The target was an SGNH hydrolase-type esterase domain-containing protein from Bacillota.

Target sequence: MRVLFIGNSHTYVNDMPELFAGMAREKGIPCEVTMIAHGGWFLHQHQKEPDVRFNILFGNYDYVVLQEHAHPFGPESVMIEAAREISKWIREAGSIPVAYMTWAEKENEAGQQQMTDAYRRMAVETGAVLASVGEEWWKYKHAHPEVEMYASDGEHASLEGSTLAARILLEAILEKEQEKEG

Starting minibinder sequence: NEIIVTVTLEDGTEITVTLIRDNDDEDRPRYRADLDDDTYEIFQQAQPDPGYDYDDAVIVTVILRNRDDGSLVILQFIIFEDGSVEVVVMEIN

Co-folded model of the target and the binder:
């Protein structure tokens, strides 16, 4: 299984794509990951890069994971329009887009609902597999108050947060693999 | 300390944003954007951490709203250790 990750620091901190690959290999699934990630970028910036288009079309990926600027989150129309354009390339290559839903800042739990609604709409409009990391993030945080999900900035994931993100992403993809078999 | 940045939109409109130092932590400087403009207002701003493993720049993301038509402009100010600033302008139509 070959997976391309496209995003910013919420993708690359703690080497989360390699955490994802390791979890897949522990389940006996051969997995190779690559990322195109730049600190602070929106998908709109990725959409304008010839390197992003080239890697999607010619990199032979099974899945392409899309992650939008999270803090602040919005406007959702900026994310969805860019995701639509990038997803045209993903489908042209015979790959499957994945909507990697992010989490709100530690001091802004109320902001998760807007983000959740936007990623659900993105998934509908692009046909992406929805990885509901942000929803599972707050559930896990409330169930395990002793676990610090955030780095010291209250924005980026701790190792525990990145581990959750990788697990939810893999579960969503494996659920899609099951549907393909049925 | 203040950093004053003037950005130019596609139609030639100039917007001047002031970035005001908001803490005294030299390792993690923070800034707050301020704007005094008749047309544009700050709708939202934040300083995402760009990832401490790979980057020593500070990013301030500012979302401006046009009071007249509700259109948005997204500004990203990339503030380097030497005090230089780069700006990315994204006009949303």

All structures and outcomes described here were computed, and none was confirmed by experiment.

The first mutant combined the binder edits D49K and M90L, which were predicted to weaken binding. Loop residue Asp49 had rested against target His156 and the like-charged Asp153, while Met90 in strand 7 had covered target Phe42, His44 and Gln45. The mutant could not be placed reliably on the target, so the cause remained unresolved.

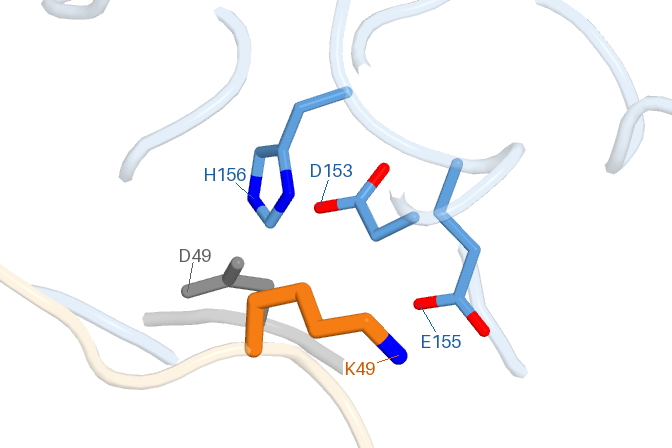
D49K is shown with the old side chain in gray, the new one in orange, and target Asp153, Glu155 and His156 in blue. Dashes in these pictures mark polar contacts in a single prediction; a bond that most other predictions lack is treated as absent in the text.

With A46G, binding to the target was expected to improve. Ala46 in strand 4 had leaned on target Pro72, whereas glycine only grazed His71 and Pro72. Binder Pro48 gained contact with target Gly40, and binder Asp49 exchanged its proximity to target Asp153 for contact with Ser9 and a hydrogen bond to Tyr12. Removing the methyl group may have let this segment settle differently. A46G entered the parent sequence.

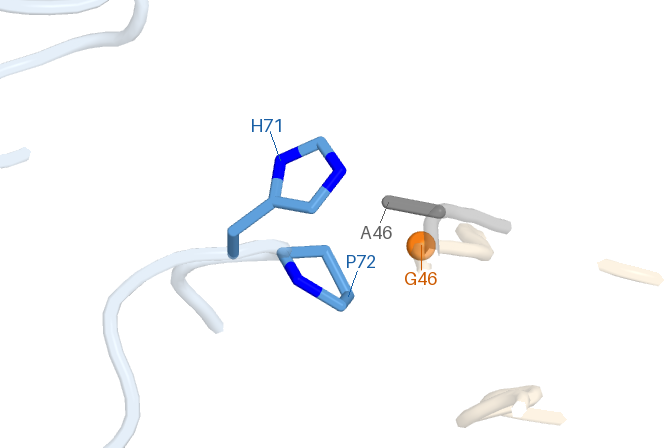
A46G is shown beside target His71 and Pro72.

The modelled interface after G46Q, P48T and D49R was plausibly less stable. Gln46 formed hydrogen bonds to target Glu105 and Glu155, but Thr48 lost the proline's contact with target Gly40, and Arg49 lacked the aspartate's bonds to target Tyr12 and Gly40. The new bonds apparently did not offset these losses.

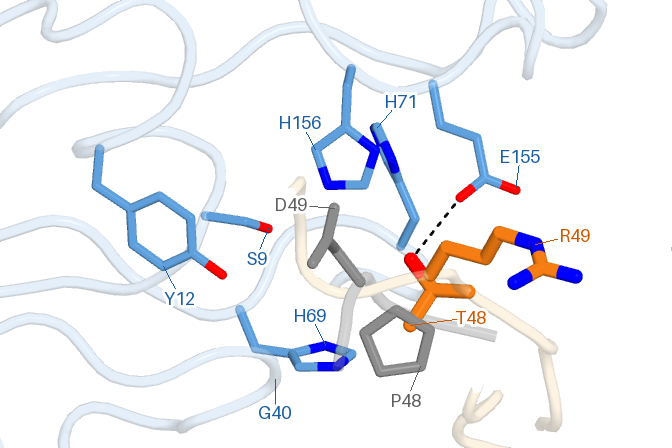
D49R and P48T are shown with target Ser9, Tyr12, Gly40, His71, Glu155 and His156.

As a result of R28F and I63K, predicted affinity decreased. Arg28 had hydrogen-bonded to target Ser152, and Ile63 in strand 5 had lain against target Pro72 and Pro75. No dependable binding arrangement emerged. A charged lysine may suit those nonpolar rings poorly, although its effect was not isolated.

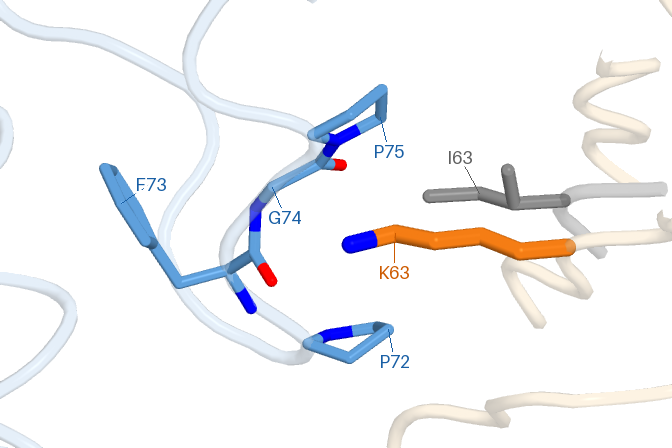
I63K is shown with target Pro72, Phe73, Gly74 and Pro75.

P48E improved predicted binding and was retained. Glu48 gave up the contact with target Gly40 and sat near the like-charged Glu155, so its own contacts did not explain the gain. The benefit may have arisen elsewhere: binder Gln44 bonded to the backbone of target Phe73, while binder Tyr52 and Asp53 engaged target Tyr12 through packing and a hydrogen bond, respectively.

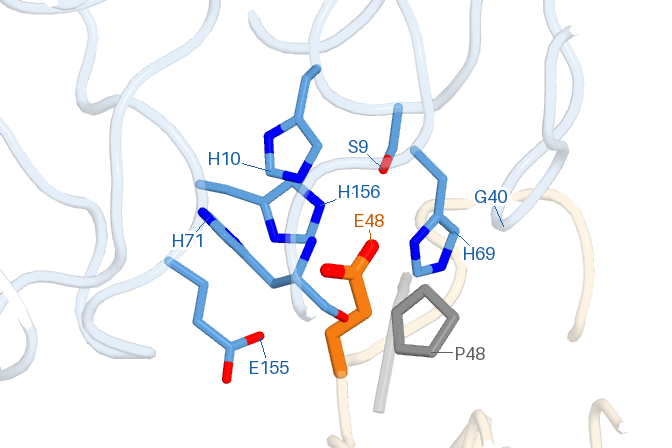
P48E is shown with target His10, Gly40, His69 and Glu155.

With E48H, binding was expected to be compromised. Histidine removed the charge repulsion and formed a hydrogen bond to target His69, but the bond between binder Asp53 and target Tyr12 disappeared. That loss may have outweighed the local gain.

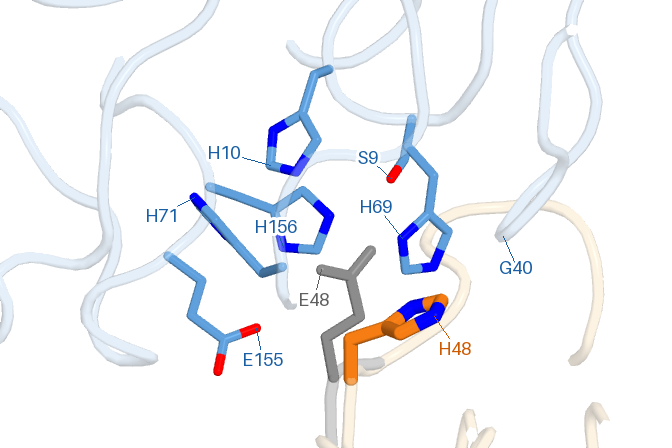
E48H is shown with target His69, His71 and Glu155.

After E48Y, the computed interface was plausibly less stable. The aromatic ring lay against target His10 and His156, yet binder Asp53 lost its hold on target Tyr12 and Gly39, and binder Ile74 left target Val78. Both aromatic replacements at position 48 thus seemed to disturb contacts beyond their own site.

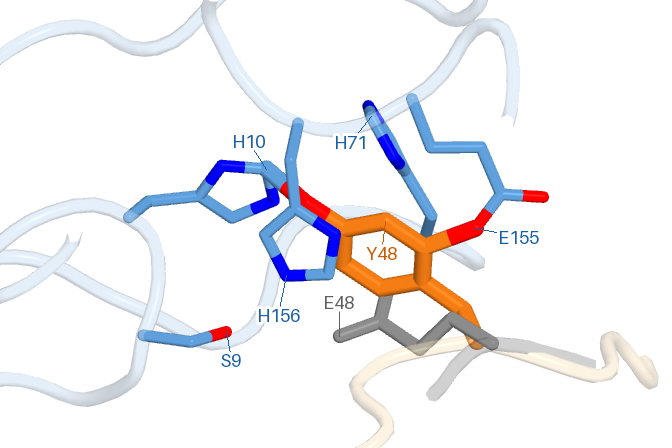
E48Y is shown with target His10, Glu155 and His156.

With Q44R and I92F together, predicted affinity increased, and both edits joined the parent sequence. Arg44 preserved the hydrogen bond to the backbone of target Phe73, and Phe92 in strand 7 still met target His44 and Val78. Binder Arg30 gained a salt bridge to target Glu155. The larger ring may have covered its patch more fully, but neither edit was tested alone.

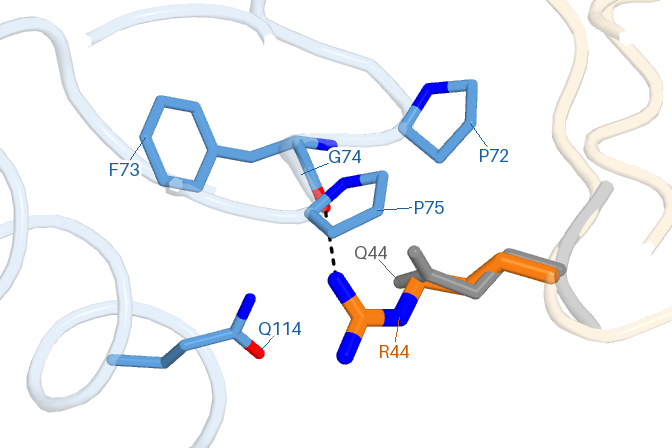
Q44R is shown with target Pro72, Phe73, Pro75 and Gln114.

R28E and E48K greatly weakened predicted binding. Arg28 had by then formed a salt bridge with target Glu155, whereas Glu28 found no lasting partner. Lys48 only skimmed target His10 and His71, where Glu48 had made a hydrogen bond and a packing contact, respectively. Binder Arg30 and Asp53 also lost their bonds to target Glu155 and Tyr12, suggesting broad disruption of the polar network.

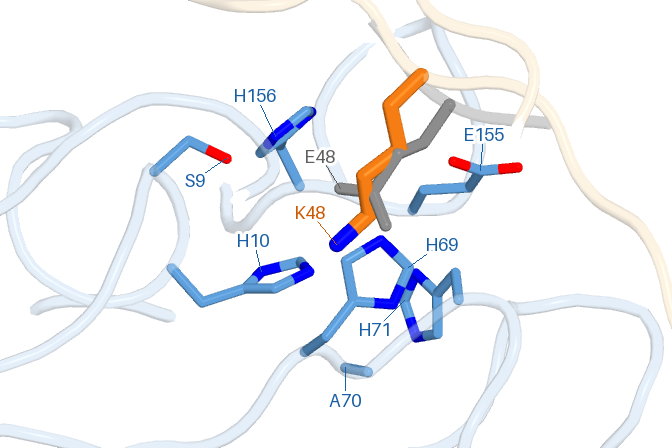
E48K is shown with target His10, His71 and Glu155.

In the mutant carrying Y52H, L72A and F92W, binding was expected to be severely compromised. His52 scarcely reached target Tyr12, and Ala72 lost the leucine's contact with target Pro75. Trp92 kept the contacts of phenylalanine and added a hydrogen bond to target Glu81, which apparently could not compensate for reduced packing at the other two sites.

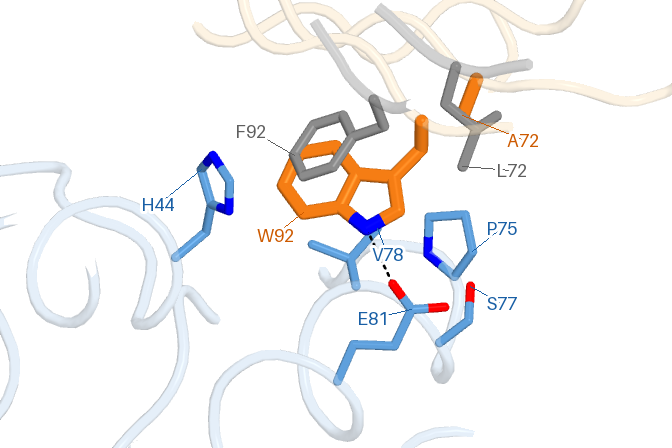
F92W and L72A are shown with target His44, Pro75, Val78 and Glu81.

The modelled interface after I63Y was plausibly about as stable as before. Tyrosine remained on target Pro72 and Pro75, reached Phe42 and bonded to the Pro72 backbone. However, binder Arg30 lost its salt bridge and binder Thr61 its bond to target His69. Gains and losses may have cancelled, and the parent sequence kept Ile63.

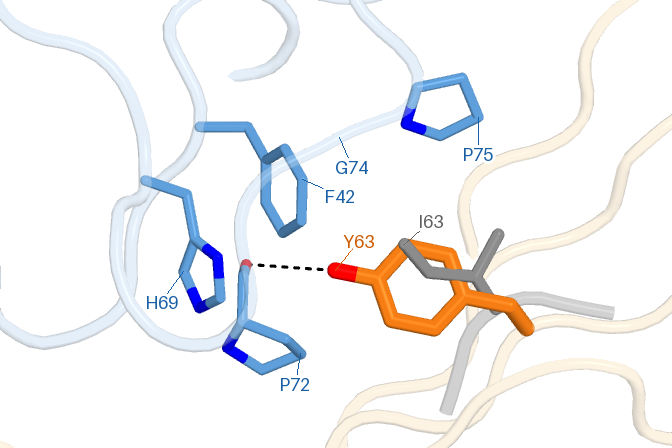
I63Y is shown with target Phe42, His69, Pro72 and Pro75.

As a result of I74L and F92L, predicted affinity fell sharply. Leu74 in strand 6 retained target Phe42 but lost Val78, while Leu92 still touched target His44 and Val78. Binder Ile63 also separated from target Pro75. Because both replacements were nonpolar, this surface appeared to depend on side-chain shape and size as well as hydrophobicity.

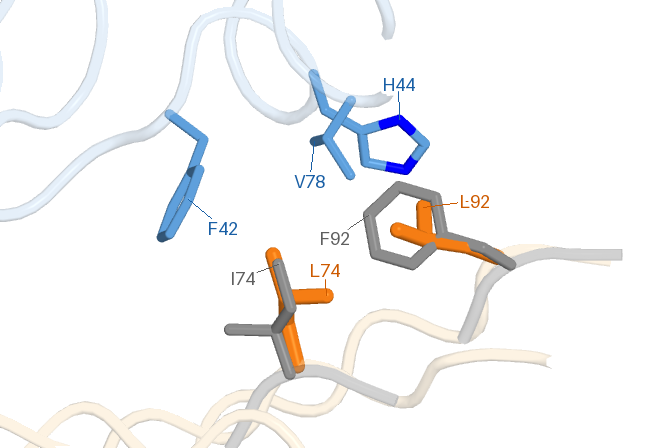
F92L and I74L are shown with target Phe42, His44 and Val78.

D56N and L72Y improved predicted binding and were carried forward. Loop position 56 made no persistent contact before or after, while Tyr72 in strand 6 took over the leucine's place on target Pro75. Aromatic rings often stack well against proline, which could explain the gain, although removing a negative charge at position 56 may also have contributed.

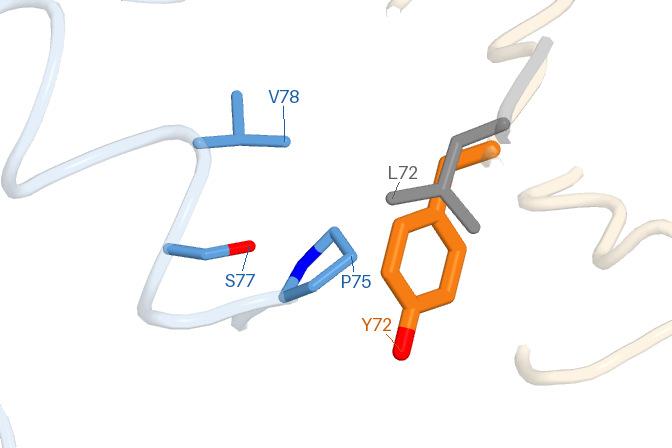
L72Y is shown with target Pro75, Ser77 and Val78.

With R28D, Q47T and D49N, binding was expected to strengthen, and all three entered the parent sequence. Each new residue only brushed the target, Asp28 making less contact with target Asp153 than arginine had. Binder Arg30, however, bonded to the Asp153 backbone and regained its salt bridge to target Glu155. Binder Glu48 switched its hydrogen bond from target His10 to His69 and moved clear of Glu155. The benefit therefore seemed indirect.

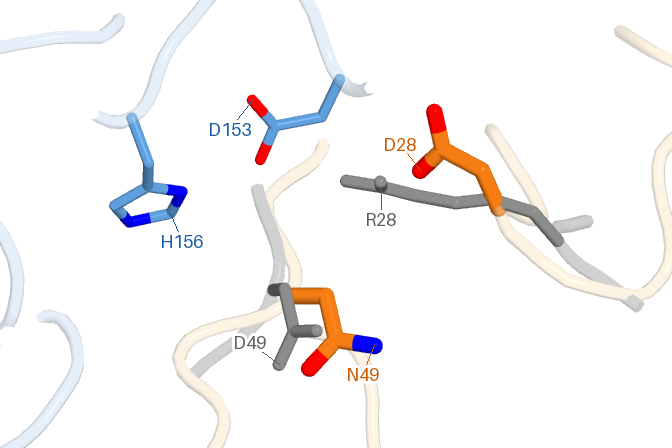
D49N and R28D are shown with target Asp153 and His156.

After I59V and I74F, the computed interface was plausibly much less stable. Val59 lost the isoleucine's faint contact with target Gly39 and Gly40. Phe74 reached target Pro75 and Val78 in addition to Phe42, but binder Met90 left Phe42 and binder Tyr54 left target Gly39. The bulkier ring may have crowded its neighbors, though the two edits were not separated.

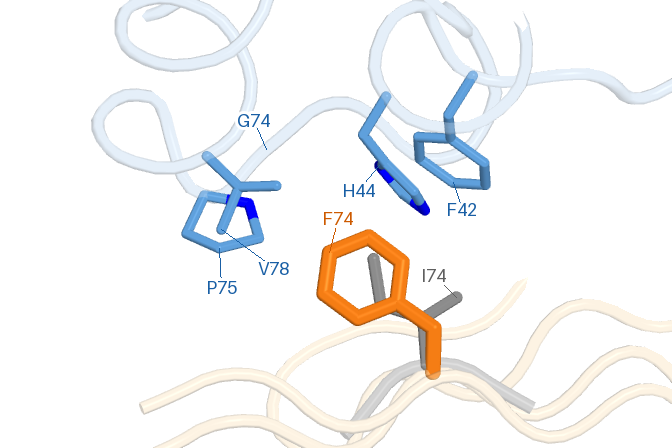
I74F is shown with target Phe42, Pro75 and Val78.

Following D53L, predicted affinity roughly held. Asp53 had rested on target Tyr12 and bonded to the Gly39 backbone, whereas leucine made no sustained contact. These loop interactions thus appeared dispensable in this background. The parent sequence kept Asp53.

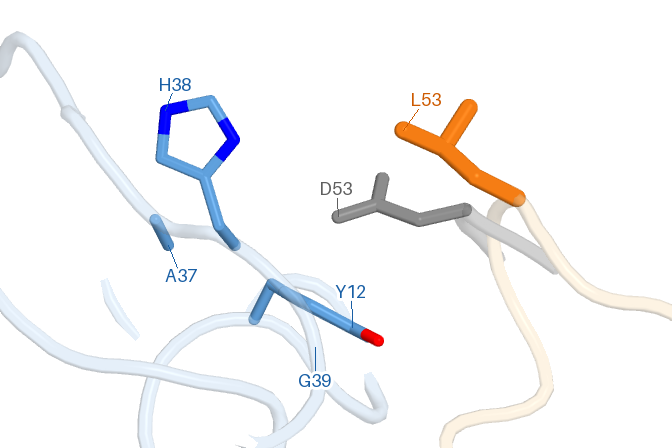
D53L is shown with target Tyr12, Ala37, His38 and Gly39.

E48T and F92Q markedly weakened predicted binding. The shorter Thr48 lost the hydrogen bond to target His69 and only grazed His71 and His156. Gln92 kept target Val78 but lost His44. Either the missing bond or the loss of aromatic packing could have contributed.

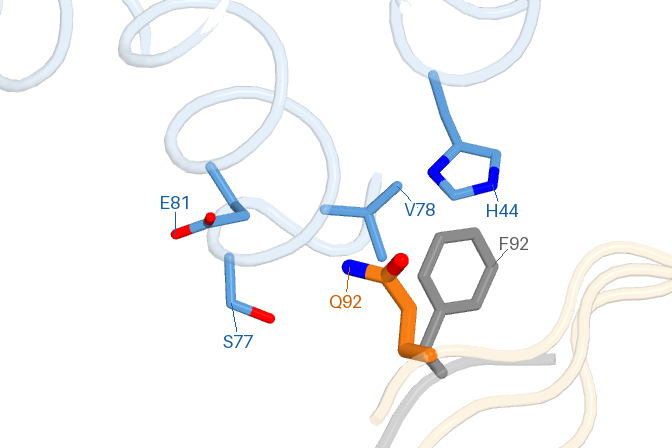
F92Q is shown with target His44, Ser77, Val78 and Glu81.

The best design carried R28D, Q44R, A46G, Q47T, P48E, D49N, D56N, L72Y and I92F. It was predicted to bind far better than the starting design, with a confidently modelled interface.

Final sequence: NEIIVTVTLEDGTEITVTLIRDNDDEDDPRYRADLDDDTYEIFRQGTENPGYDYDNAVIVTVILRNRDDGSYVILQFIIFEDGSVEVVVMEFN

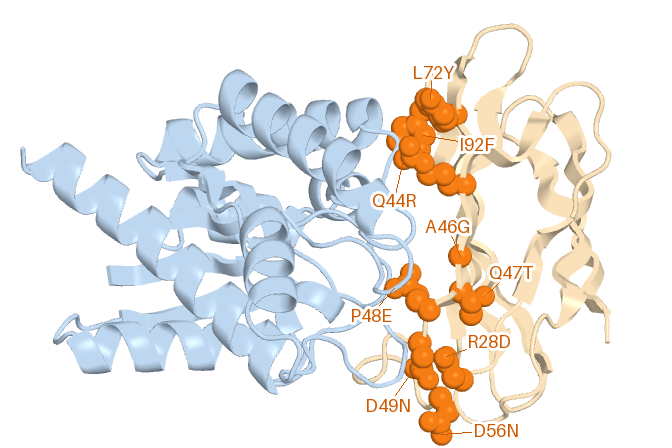
The final complex is shown with the target in pale blue, the binder in pale orange, and side chains that differ from the start as orange spheres.

Overall, the predictions favored a closely fitted, largely nonpolar sheet over target Phe42, His44, Pro72, Pro75 and Val78. Binder Thr61, Ile63, Tyr72, Ile74, Met90 and Phe92 supplied it, with aromatic rings at 72 and 92, a branched isoleucine at 74, and either isoleucine or tyrosine at 63. Beside this surface, they favored glycine at binder position 46 and long polar side chains: Arg44 reaching the target Phe73 backbone, Glu48 reaching target His69, and Arg30 pairing with target Glu155. The binder loop from Pro50 to Tyr54 covered target Tyr12 and Gly39 and tolerated leucine at 53.

The predictions disfavored histidine and tyrosine at binder position 48. On the weaker evidence of combined edits, they also argued against lysine at 48 or 63, lysine or arginine at 49, smaller side chains at 52, 72 or 92, and reshaping Ile74. An added contact was not enough to improve predicted binding in several mutants that lost established contacts elsewhere.